The target was bacterial S-adenosylmethionine decarboxylase proenzyme.

Target sequence: MSNGRHLILDLYECDQAILDNYEELERLLEVALNMAGANILRIFGEKFQPQGVTLLALLAESHASIHSWPELGYAAIDLYTCGDTTNTHKAAEFLKTKLKSKRSEEKELVRSTTPQ

Starting binder sequence: SSRREEDLALIRYFEAEARYALEMARYYRREARQTPDTEENRPERDDLEETANIYMEQVQIYELFILLLEKEIAAGDSGGGGSSRRRRRFRAS

The predicted pose of the binder on its target:
């Protein structure tokens, strides 16, 4: 069960070398999640050929992820955390800065317990 | 008990998240179709379709997480090899 906020972040015009660097993206995601106050249980993922990285962060009752397409300068980031919304947005700004994104879009999804 | 059990539980978690996201995508697509296609309603209609598309992208993300977890389980069970695969693009403008 999750009571958190789900921030969907699309980063454009990012630094392509950083987007293809699995270890750097893993480090940046870990820092961002610590900024958000998340309890990180595990981070793992895959480096794709010819390029691209996917990382999944498992948090105590939620998750976060980064998917990168270096050839497009694009990263799709999900920050689904149970912490303070302000801290989650600070983590998003950190990632935007560190990936050197020149244009970004954000959307927040609010989870309801009401059936559809 | 260990890593394998945790990975199986996480697969069930992401399967539930994928089902929820799929239901939301279908809901918002229906709402868009039920909104009259007029110039006045176009911004609302477009927002509903965008929201539906976001949920469909979430389904794809959760399916990828499940595949990665299944690889972790298979590697633990038999010492399976690494894998490289191109991903289909999603959520790019």

All structures and binding changes described here came from computational prediction, not from experiment.

The first mutant changed the binder's glutamine 58 to serine, leucine 69 to glutamate and serine 93 to aspartate. In the second helix, Gln58 had hydrogen-bonded to the target's His6 and Asp78, and Leu69 had packed against its Phe44. Ser93, ending the binder's tail, had no steady partner. The combination was predicted to weaken binding greatly, and no reliable pose emerged. Serine may have been too short to replace glutamine, and a charged glutamate may have suited the aromatic ring poorly. The starting design remained the current lead.

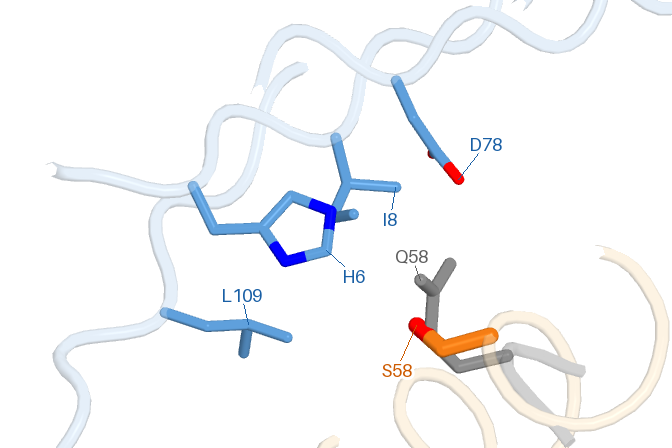
Glutamine 58 to serine, overlaid on the earlier pose near the target's His6, Ile8, Asp78 and Leu109, with the old side chain gray, the new one orange and target residues blue. Here and below, any dashes link polar atoms that lie close in one sampled model; the text goes by what most predictions agree on, which may be fewer bonds.

The second helix next received isoleucine 54 to aspartate, isoleucine 61 to histidine and leucine 69 to tryptophan. The original residues had rested on the target's Lys107, His67 and Phe44, respectively. Predicted binding weakened, and the model could not place the binder with confidence. Exchanging aliphatic side chains for a charge and bulkier rings plausibly disturbed the fit, although no single substitution could be blamed.

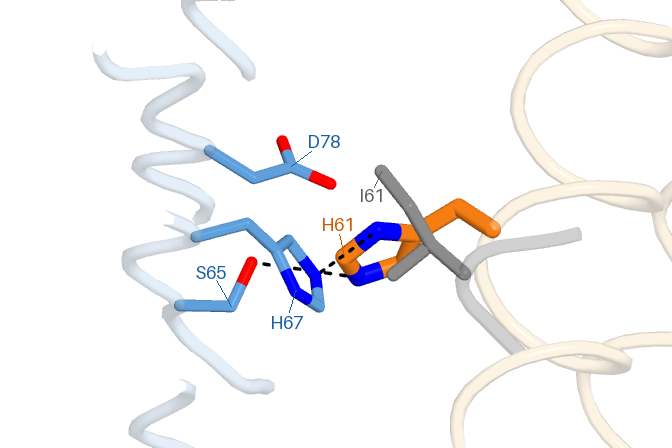
Isoleucine 61 to histidine, with the target's Ser65, His67 and Asp78.

Another mutant combined tyrosine 13 to glutamine, tyrosine 20 to aspartate and tyrosine 55 to isoleucine. On the first helix, Tyr13 had hydrogen-bonded to the target's His63 and Tyr20 had lain against its Arg111, while Tyr55 on the second helix had covered its Leu109. This set was predicted to weaken binding and left the pose uncertain. Losing the broad aromatic rings probably removed packing surface that the smaller replacements could not supply.

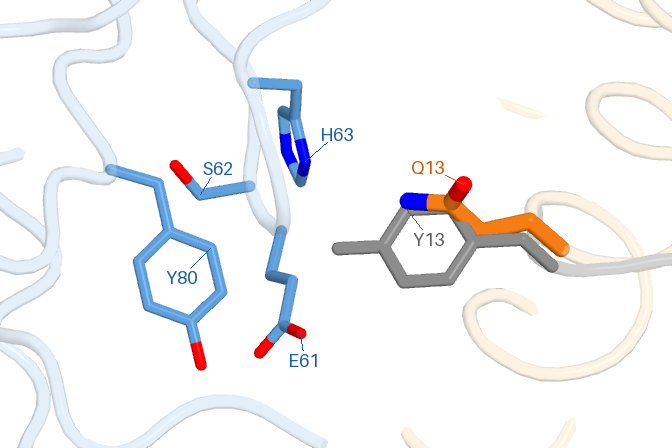
Tyrosine 13 to glutamine, overlaid on the earlier pose near the target's Glu61, Ser62, His63 and Tyr80.

In the tail, serine 84 to arginine, arginine 85 to serine and serine 93 to histidine were tried together. Ser84 had grazed the target's Gln49, Arg85 had packed on its Phe48, and Ser93 had been free. Predicted binding was essentially unchanged, so the current lead stayed. Arg84 found no steady partner, Ser85 hydrogen-bonded to the target's Glu46, and His93 brushed its Tyr12 and Tyr74. Contacts from a flexible tail may be worth little, because holding it in place costs entropy.

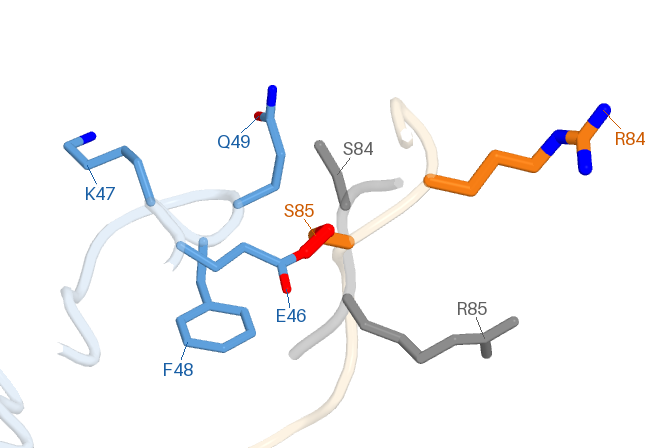
Arginine 85 to serine and serine 84 to arginine, with the target's Glu46, Lys47, Phe48 and Gln49.

The next substitutions were glutamate 17 to isoleucine, tyrosine 27 to arginine and phenylalanine 65 to leucine. Glu17 had formed a salt bridge with the target's Arg111, Tyr27 had just reached its Gln116, and Phe65 had packed on its Leu56 and Ser65. The model predicted weaker binding and gave no dependable pose. Isoleucine could not keep the salt bridge, and leucine offered less surface than phenylalanine, so either loss might have mattered.

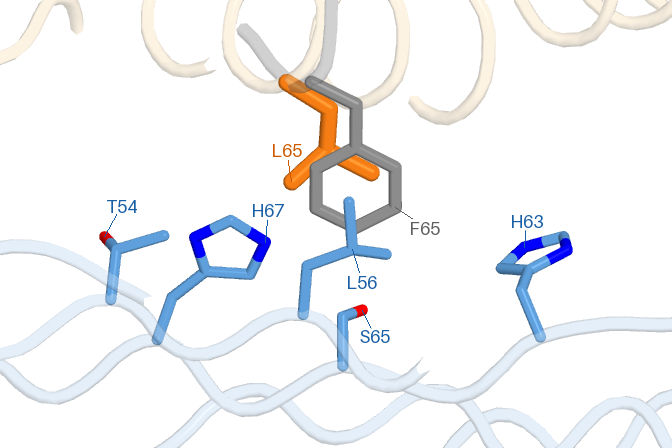
Phenylalanine 65 to leucine, with the target's Thr54, Leu56, His63, Ser65 and His67.

A further tail mutant carried serine 83 to asparagine, arginine 85 to tyrosine and arginine 91 to isoleucine. Ser83 had lacked a partner and Arg85 had lain on the target's Phe48, while Arg91 had formed salt bridges with its Asp10 and Asp78 and packed on its Ala76. Binding was predicted to stay about the same, and the mutant was set aside. Asn83 and Tyr85 only skimmed the target, and Ile91 made no steady contact. Elsewhere, the binder's Thr51 and Ile54 gained contacts with the target's Lys107 and Ile8, while Ile61 left the target's His67. The Arg91 salt bridges seemed dispensable, or were offset by these gains.

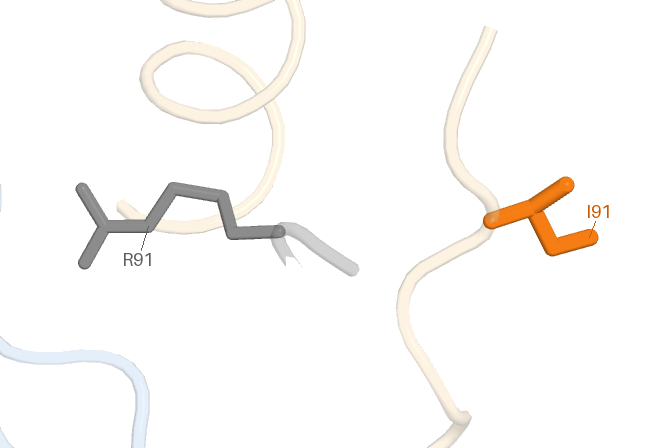
Arginine 91 to isoleucine, with the old binder overlaid on the new pose and no target residue near enough to draw.

Arginine 86 to leucine was tested alone, at a tail position that had grazed the target's Gln49. It made no appreciable difference to predicted binding and was not kept. Leu86 packed against the target's Gly45, Glu46 and Thr54, but the helices both gained and lost contacts, giving up the hydrogen bond from Tyr62 to the target's His63, for example. These changes may have cancelled out.

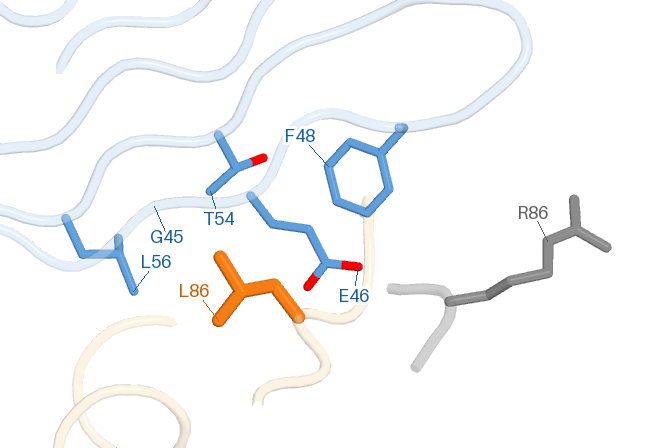
Arginine 86 to leucine, with the old binder overlaid on the new pose, near the target's Gly45, Glu46, Phe48, Thr54 and Leu56.

Leucine 68 to histidine altered a second-helix residue that had only lightly touched the target's Phe44, Glu46 and Thr54. This substitution was predicted to strengthen binding, and the mutant became the current lead. His68 packed on the target's Phe44 and the pose shifted. The binder's Thr51 hydrogen-bonded to the target's Lys107 and Ile54 reached its Ile8, although Glu50 came near its like-charged Glu105. Leu69 left the target's Phe44, and Lys71 lost a salt bridge to its Glu46. Ring-against-ring packing was a plausible source of the gain, since the same Thr51 and Ile54 contacts had appeared earlier without a net benefit.

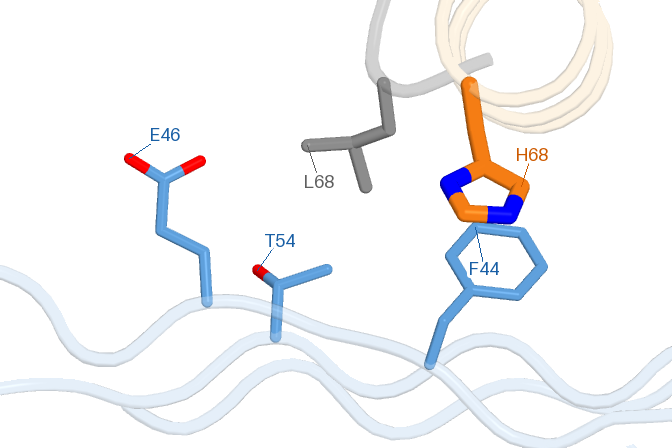
Leucine 68 to histidine, with the target's Phe44, Glu46 and Thr54.

On this background came arginine 87 to leucine, at a tail position that now had no steady contact. Predicted binding held level, and the substitution was dropped. Leu87 packed on the target's Glu46, and in a shifted pose the binder's Ile61 met the target's Asp78, while Leu69 and Glu72 met its Phe44. The contacts did not explain why this extra packing brought nothing.

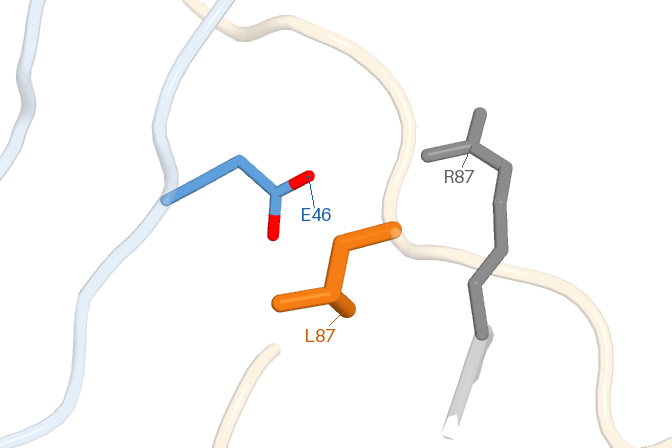
Arginine 87 to leucine, with the old binder overlaid on the new pose, beside the target's Glu46.

The following mutant joined phenylalanine 14 to tyrosine, glutamate 17 to arginine and isoleucine 54 to valine. Phe14, on the first helix, had packed on the target's Leu58 and His63, Glu17 had paired with its Arg111, and Ile54 had touched its Ile8, Lys107 and Leu109. Binding was predicted to weaken sharply, with no trustworthy pose. Reversing the charge at position 17 probably turned attraction into repulsion, though the added hydroxyl at 14 and shorter side chain at 54 could also have contributed.

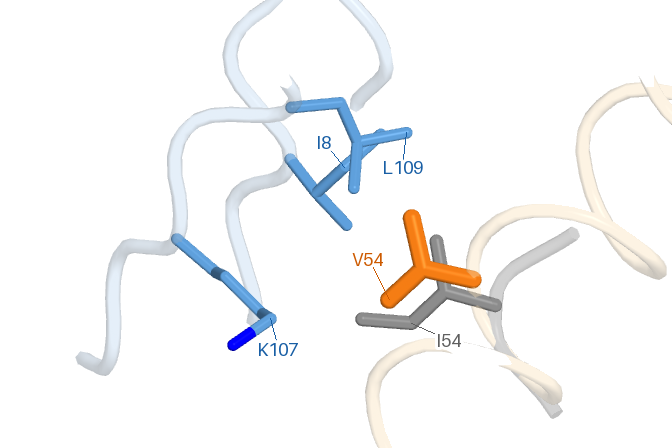
Isoleucine 54 to valine, overlaid on the earlier pose near the target's Ile8, Lys107 and Leu109.

Phenylalanine 14 to lysine was then combined with glutamine 58 to lysine and phenylalanine 65 to methionine. Phe14 and Phe65 had shared the target's Leu58 and His63, with Phe65 also covering its Phe44, Leu56 and Ala57. Gln58 had hydrogen-bonded to the target's His6 and Asp78. The prediction was for much weaker binding, and the binder's placement was unresolved. Removing both rings and bringing charge onto a largely nonpolar patch likely undermined the center of the interface.

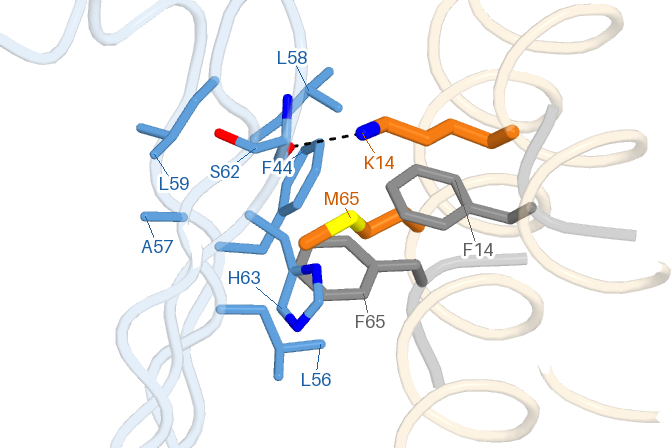
Phenylalanine 65 to methionine and phenylalanine 14 to lysine, with the target's Phe44, Leu56, Ala57, Leu58 and His63.

Next came phenylalanine 14 to histidine, tyrosine 27 to histidine and threonine 51 to glutamine. Phe14 had sat on the target's Leu58 and His63, Tyr27 had packed on its Gln116, and Thr51 had hydrogen-bonded to its Lys107. Together they were predicted to weaken binding severely, again without a credible pose. Every replacement tried for Phe14 was more polar, suggesting a need for a nonpolar ring, although none was tested alone.

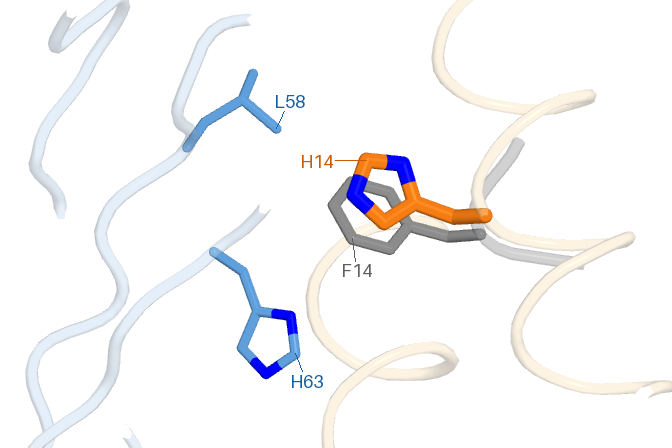
Phenylalanine 14 to histidine, with the target's Leu58 and His63.

Another mutant brought together phenylalanine 65 to tyrosine, histidine 68 to methionine and arginine 87 to alanine. Phe65 had covered the patch around the target's Leu56, His68 had rested on its Phe44, and Arg87 had been free. Predicted binding weakened, and the current lead was retained. In a shifted pose, Tyr65 kept the target's Leu56 but moved toward its Ser65 and His67, hydrogen-bonding to both. Met68 packed on the target's Phe44, Gly45 and Thr54, and Ala87 stayed free. The new hydrogen bonds perhaps failed to repay the lost nonpolar packing at 65 or the lost ring at 68.

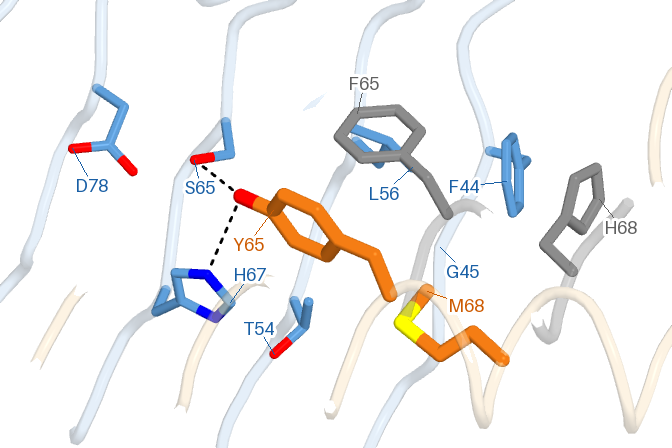
Phenylalanine 65 to tyrosine and histidine 68 to methionine, with the target's Phe44, Thr54, Leu56, Ser65 and His67.

The second helix then received glutamate 49 to arginine, glutamine 58 to leucine and isoleucine 61 to serine. Glu49 had no steady partner, Gln58 had hydrogen-bonded to the target's His6 and Asp78, and Ile61 had only skimmed its Leu56, Ser65, His67 and Asp78. The set was predicted to strengthen binding and was carried forward as the current lead. Leu58 packed on the target's His6 and Asp78, Ser61 hydrogen-bonded to its His67, and Arg49 remained free. The binder's Leu69 and Glu72 also reached the target's Phe44, while Ile54 lost some packing. Position 58 apparently could do without hydrogen bonds if the space was suitably filled, and a small hydroxyl may have suited the polar surface facing 61. The credit could not be divided among the substitutions.

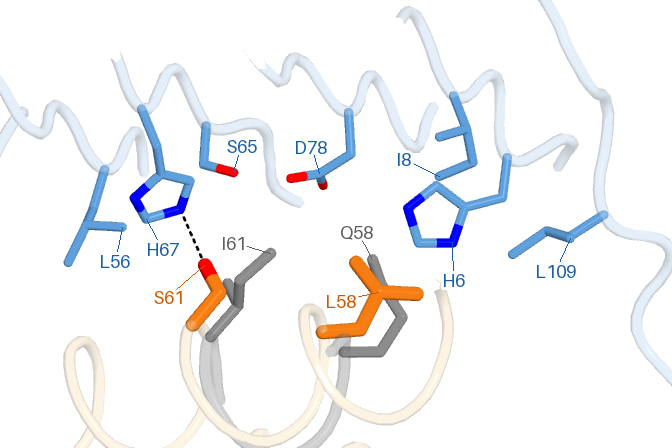
Glutamine 58 to leucine and isoleucine 61 to serine, with the target's His6, Ile8, Ser65, His67 and Asp78.

Leucine 10 to asparagine, leucine 69 to phenylalanine and serine 78 to alanine followed. On the first helix, Leu10 had by now only glancing contact with the target's Arg42 and Leu58. Leu69 had packed on the target's Phe44, and Ser78 had no steady partner. Binding was predicted to strengthen, making this mutant the current lead. Asn10 packed on the target's Leu58, Phe69 lay against its Phe44, and Ala78 stayed free. As the pose shifted, the binder's Glu72 traded the target's Phe44 for a salt bridge with its Arg42, and Phe65 left the target's Leu58. Aromatic packing or the salt bridge may have helped, though tryptophan at 69 had been part of a poorer mutant, so not every ring need suit this site.

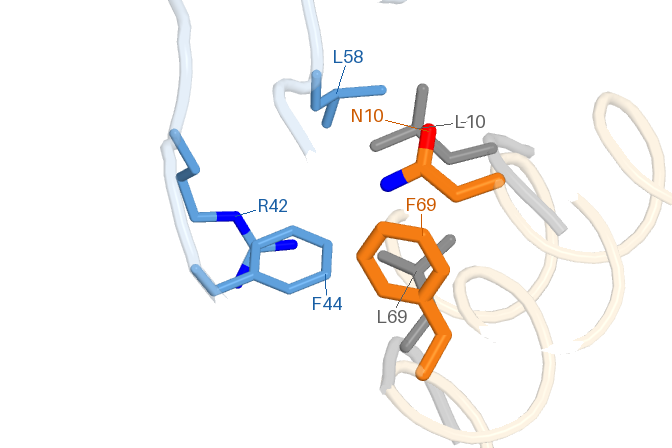
Leucine 69 to phenylalanine and leucine 10 to asparagine, with the target's Arg42, Phe44 and Leu58.

Arginine 88 to lysine changed a tail residue with no steady target contact. Predicted binding was effectively unaltered, and the substitution was not adopted. Lys88 also found no partner, as might be expected of a charge-preserving swap in a loose segment.

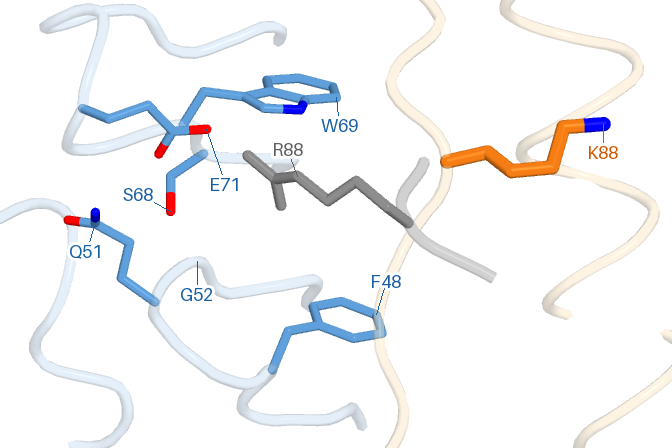
Arginine 88 to lysine, with the target's Phe48, Gln51, Gly52, Ser68, Trp69 and Glu71.

The best design was therefore the current lead, carrying Asn10, Arg49, Leu58, Ser61, His68, Phe69 and Ala78. It had a confidently modelled interface and was predicted to bind far more strongly than the starting design.

Final binder sequence: SSRREEDLANIRYFEAEARYALEMARYYRREARQTPDTEENRPERDDLRETANIYMELVQSYELFILHFEKEIAAGDAGGGGSSRRRRRFRAS

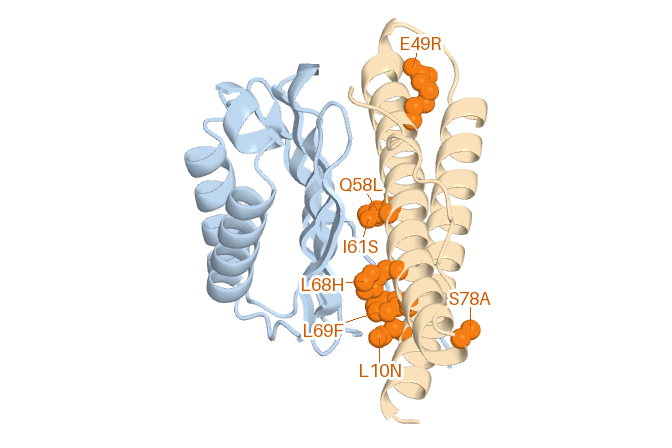
The final complex, with the target pale blue, the binder pale orange and the side chains that differ from the start as orange spheres.

Overall, the predictions favored two helices lying across the target's strands. At the center, they favored the binder's Phe14 and Phe65 over the patch formed by the target's Leu56, Leu58 and His63, with Tyr13 and Tyr62 hydrogen-bonding to that histidine. The target's Phe44 was best served by rings at binder positions 68 and 69, its His6 and Ile8 by leucine at 58, and its Ser65 and His67 by a small hydroxyl at 61. The binder's Ile54 and Tyr55 covered the target's Leu109. Around the rim, acidic binder residues at 7 and 72 paired with the target's Arg42, at 17 with its Arg111 and at 47 with its Lys107.

The predictions disfavored mutants that put polar groups at binder position 14, replaced Phe65, removed the interface tyrosines or lost the negative charge at 17. These lessons came from combined substitutions, so they remained tentative for individual positions. Changes confined to the tail brought no predicted gain, even when they added contacts.